Target, a ricin B lectin domain-containing protein from Rhizoctonia solani: MPSSQGRILHSTNIIDISSLLELNMPIIPGKYRIKNAMAWTTFDEATDGTHIIHGWQQTNQPNQHWLVKRVGDAYQLKNLASGLYACVDGAYNSSKLHGSNKPCTWCLMQEPDGSVYITFTGTNFVVDLDMGNVANGTTIHLWEKSGATQQRWYFEQLY

Starting design, a 92-residue minibinder: QTVEERNTRIIRAMLLRFLAAAGDEVAGSPDAEIIERLEAVAKIPDPREFFQLLKENLEALLEVAGDQLSDVNRIRAEDMLSDAEEYLERHQ

Binder helix 1 initially lay against target W40 and the strand from Y154 to Q157. Helix 4 also met W40, along with the target's basic R33 and K35, polar Q58 and N60, and terminal Y159. All structures and effects came from comparing computer predictions of the complex, and none was measured. Each design was made from and judged against the parent sequence, the best one up to that point.

Design 1 combined I10T and S82E and was predicted to bind more tightly. In helix 1, T10 retained the isoleucine's packing against target Y154, reached E156 and hydrogen-bonded to the F155 backbone. In helix 4, E82 gave up the serine's hydrogen bonds to target Q58 and N60. A hydroxyl may suit the exposed strand backbone, although neither change was tested alone. Both entered the parent sequence.

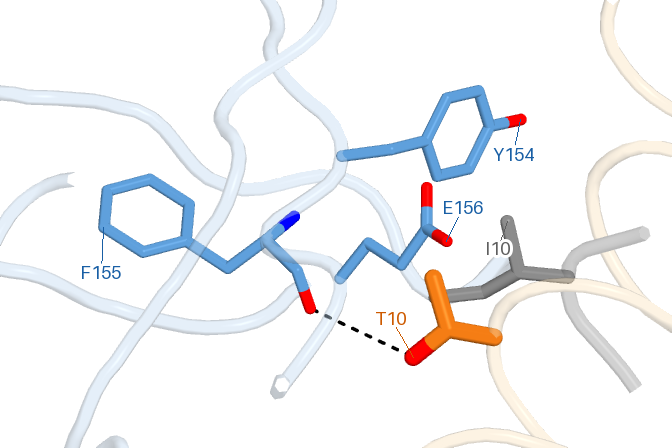
I10T, with the old side chain in gray, the new one in orange and target Y154, F155 and E156 in blue. Here and below, any dashes link polar atoms that lie close in one sampled model; the description keeps to bonds found in a majority of the models.

K43L, in helix 2, was predicted to be neutral and was not retained. Leucine met target I15 and L20, where lysine had no consistent partner, but this hydrophobic contact brought no evident advantage.

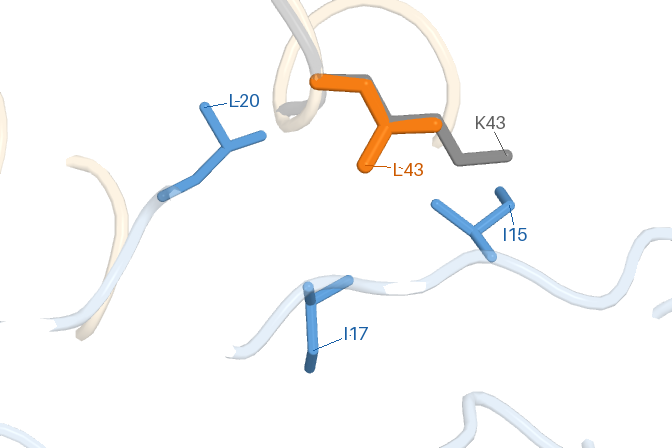
K43L near target I15, I17 and L20, with the old binder overlaid on the new pose.

With I11R and F18W in helix 1, the modelled interface deteriorated sharply. R11 added a salt bridge to the existing contact with target E156 but approached the positive R33, while W18, like phenylalanine, rested against target W40. Binder T10 lost its hydrogen bond to target F155. Either charge repulsion or the larger ring could have contributed.

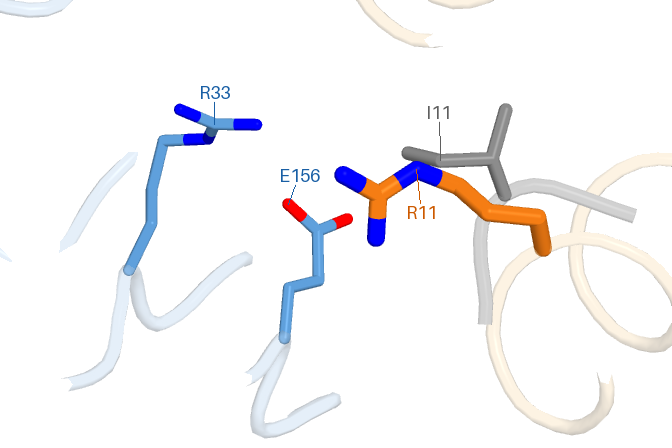
I11R beside target R33 and E156.

Design 4, carrying D83R and H91V in helix 4, was predicted to bind more weakly. D83 had formed salt bridges with target R33 and K35 and a hydrogen bond with Q58. Arginine paired with target E156 instead, probably at the cost of repulsion from those basic residues. V91 also lost the histidine's contact with target Y159, so the cause remained ambiguous.

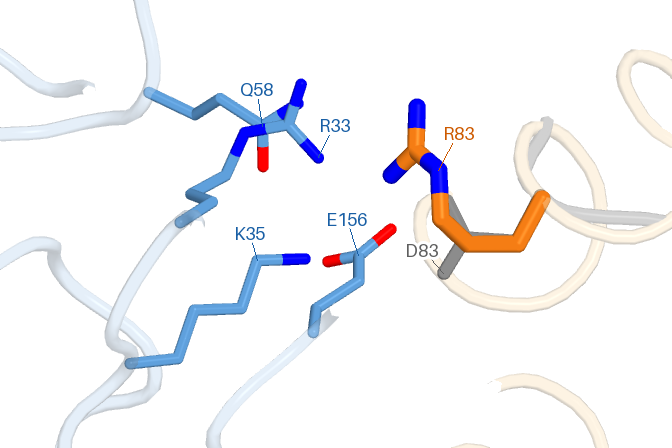
D83R among target R33, K35, Q58 and E156, with the binders overlaid.

R76V alone was predicted to be strongly deleterious. Valine at this helix 4 position still touched target W40, but the hydrogen bond to the M38 backbone disappeared and the binder shifted. The position seemed to need a long hydrogen-bond donor.

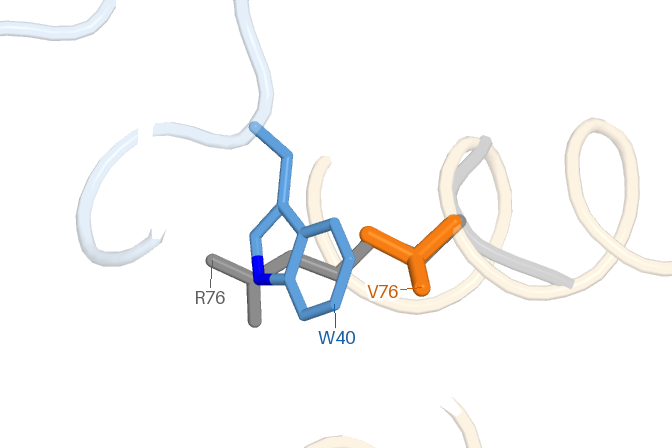
R76V beside target W40, with the binders overlaid.

A13I left predicted binding essentially unchanged and was set aside. In helix 1, alanine had only grazed target D113 and Y154, whereas isoleucine lay against target I17 and L21. Binder T10 and R17 no longer packed against target Y154, perhaps cancelling the gain.

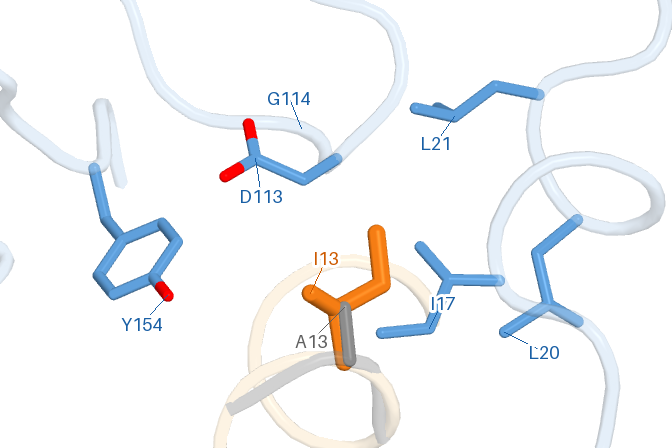
A13I with target I17, L21, D113 and Y154, with the binders overlaid.

In design 7, M80H was predicted to impair binding severely. Both side chains contacted target W40 from helix 4, but flexible, nonpolar methionine probably fitted the indole better than the rigid, more polar histidine. Binder T10 and I11 also lost contact with target E156.

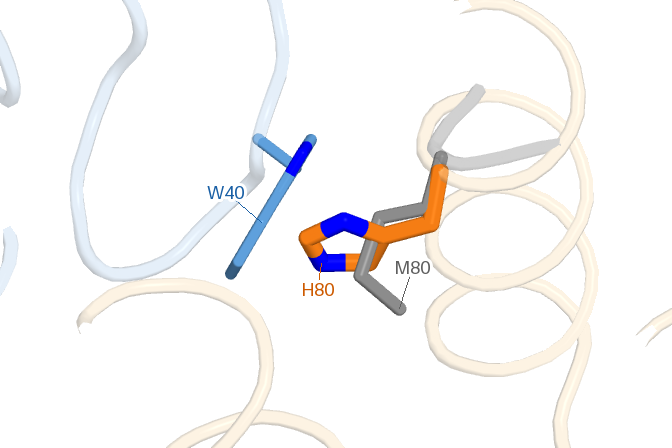
M80H against target W40, with the binders overlaid.

The helix 1 pair E4V and I11W was predicted to be deleterious. V4 lacked the glutamate's contact with target Y159, and W11 remained against target E156 without finding new partners for its bulk. The hydrogen bond from binder R6 to target Q157 was also lost. Neither change could be singled out.

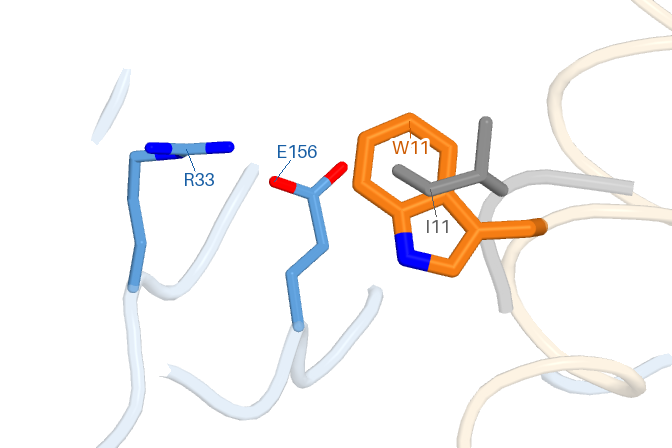
I11W beside target R33 and E156.

Design 9, with V3A and E86D, was predicted to bind far more weakly. In helix 1, A3 exchanged the valine's contacts with target Q157 and Y159 for I28. In helix 4, D86 kept its charge but lost the salt bridge to target R33. Both changes shortened a side chain, suggesting that reach mattered at one or both positions.

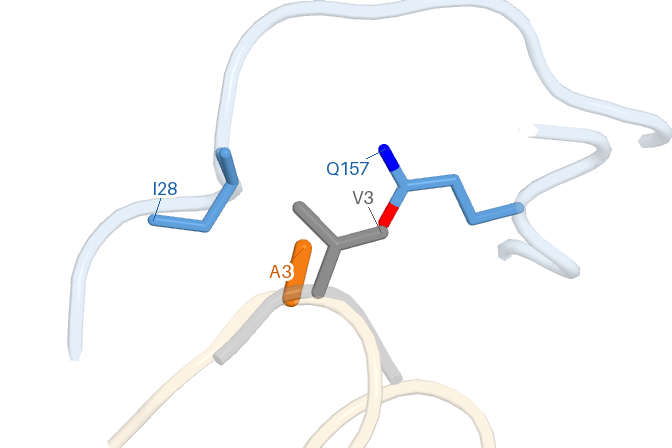
V3A near target I28 and Q157, with the binders overlaid.

E82I was predicted to be neutral, and the parent sequence kept E82. Either side chain only brushed target Q58, consistent with a tolerant position, although binder D83 lost its hydrogen bond to that residue.

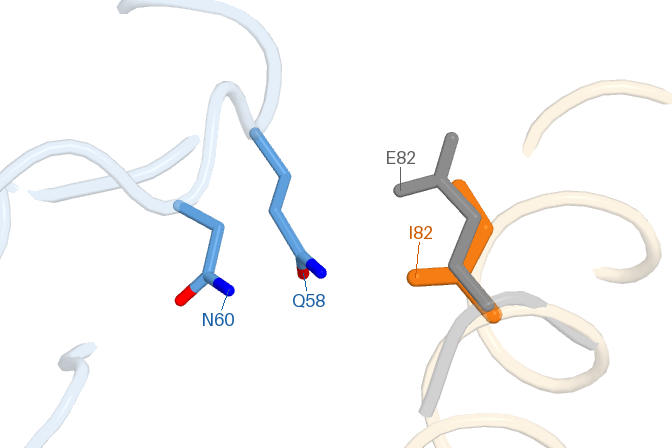
E82I near target Q58 and N60.

In design 11, R76K was predicted to improve binding and was carried forward. Unlike valine, lysine preserved both the hydrogen bond to the target M38 backbone and the packing against W40. Binder R9 and K43 gained contacts with target L21 and I17, respectively, but the local contacts did not explain why lysine surpassed arginine.

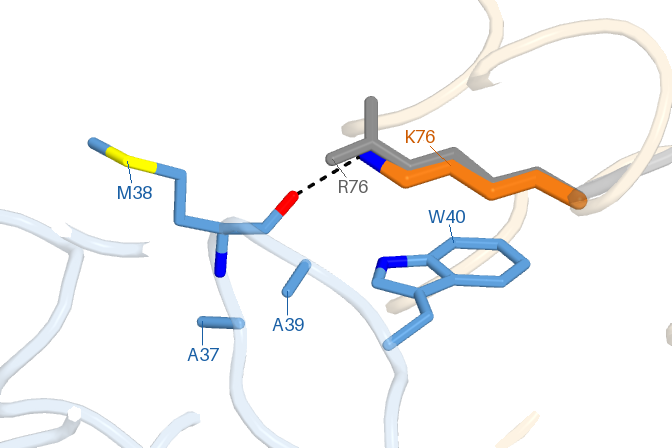
R76K with target A37, M38, A39 and W40, with the binders overlaid.

When T10N and V72A were introduced, the modelled interface deteriorated greatly and the binder moved. N10 stayed on target Y154 but lost the E156 contact and the F155 backbone hydrogen bond, while A72, in helix 4, still met target V134. Asparagine may have been a poor substitute for the branched threonine, though the smaller alanine could also have mattered.

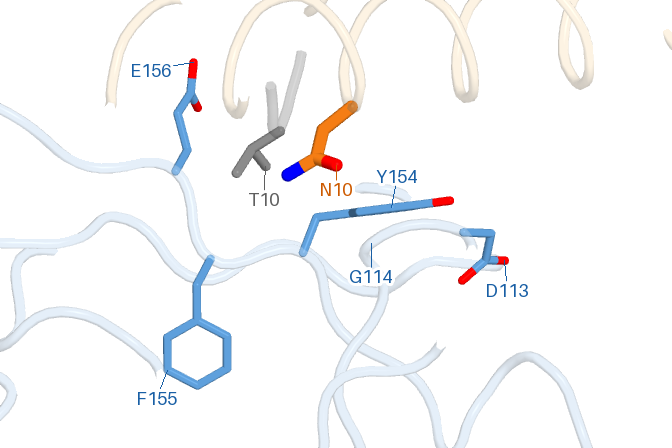
T10N beside target Y154, F155 and E156.

R9F together with E49I was predicted to be highly deleterious. In helix 1, R9 had lain along target L20 and L21 and formed a salt bridge with E22; phenylalanine met target Q110 and G114 instead, in an altered pose. In helix 3, I49 lost the glutamate's hydrogen bond to target S11. Removing either polar interaction may have been costly.

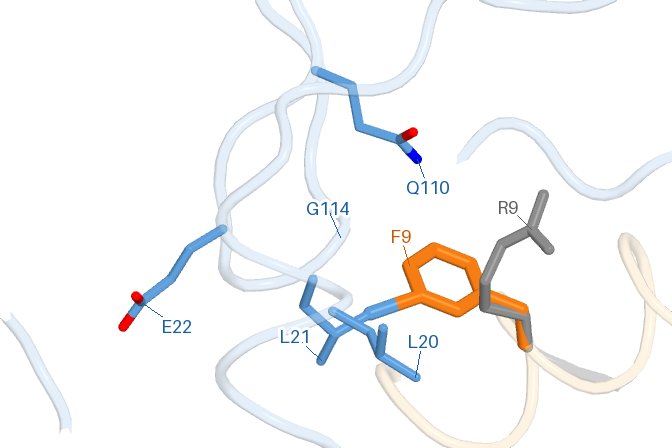
R9F with target L20, L21, E22, Q110 and G114.

Design 14 paired A40T with M80P and was predicted to bind much more weakly. T40, in helix 2, reached target I8 and L9, and P80 still touched target W40, so the contacts offered little explanation. Proline lacks a backbone amide hydrogen and may have strained helix 4.

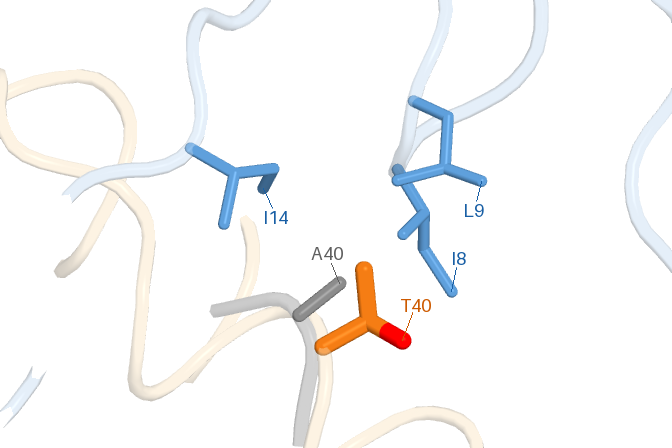
A40T near target I8, L9 and I14.

With Q1M and I11R, the modelled interface improved, and both changes joined the parent sequence. Binder residue 1 had no stable target partner before or after. In a shifted pose, R11 stayed against target E156 and, despite the nearby R33, hydrogen-bonded to Y159 and the Q157 backbone. These bonds were absent in design 3, suggesting that the value of this arginine depended on the pose and the accompanying changes.

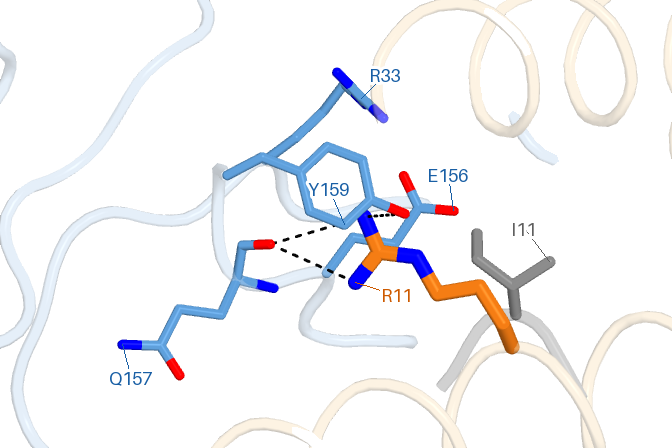
I11R among target R33, E156, Q157 and Y159.

D79L and Y87L, both in helix 4, were predicted to impair binding. The leucines kept the existing contacts with target Q58 and Y159, respectively, but binder R11 parted from Y159 and binder N7 lost its hydrogen bond to the target Q157 backbone. The penalty may therefore have arisen indirectly, through helix 1.

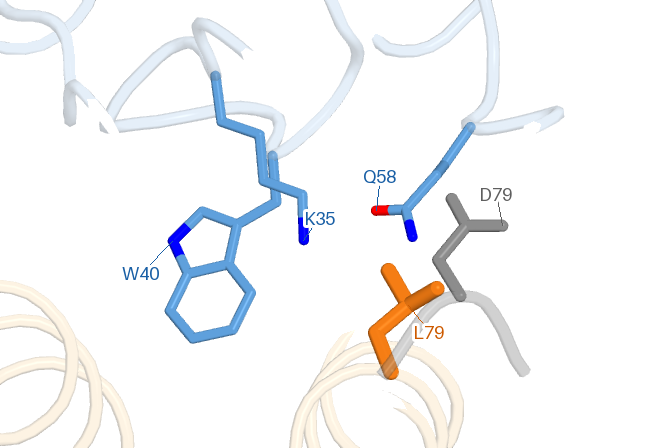
D79L near target K35, W40 and Q58.

Design 15 was the best overall and was predicted to bind far more tightly than the starting design. It carried Q1M, I10T, I11R, R76K and S82E: MTVEERNTRTRRAMLLRFLAAAGDEVAGSPDAEIIERLEAVAKIPDPREFFQLLKENLEALLEVAGDQLSDVNRIKAEDMLEDAEEYLERHQ

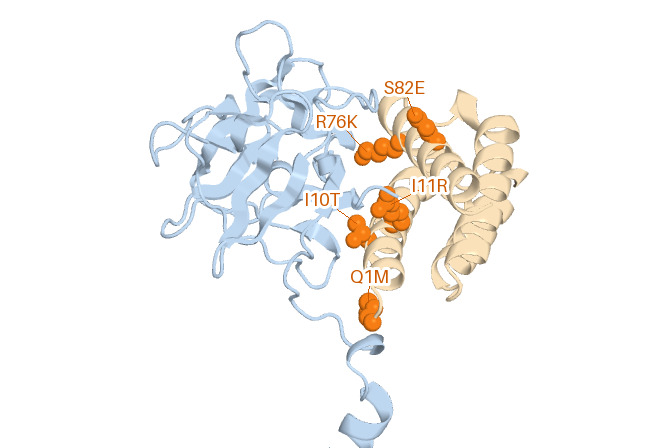
The final complex, with the target in pale blue, the binder in pale orange and side chains differing from the start as orange spheres.

Overall, the predictions favored an interface carried by binder helices 1 and 4. Target W40 was best served by nonpolar side chains, binder M14, F18 and M80, together with a long donor at position 76, preferably lysine, that reached the target M38 backbone. Target R33 was matched by acidic binder residues, D83 and E86. Along target Y154 to Y159, the favored binder combined packing from T10 and Y87 with hydrogen bonds from N7 and R11, while binder R9 paired with target E22.

The clearest changes to avoid were valine at binder position 76 and histidine at 80. Paired changes argued less directly against proline at 80, a positive charge at 83, shorter side chains at 3 and 86, asparagine at 10, and hydrophobic replacements at 9 and 49. Added hydrophobic contact with the target's N-terminal segment, from binder position 13 or 43, brought no predicted benefit.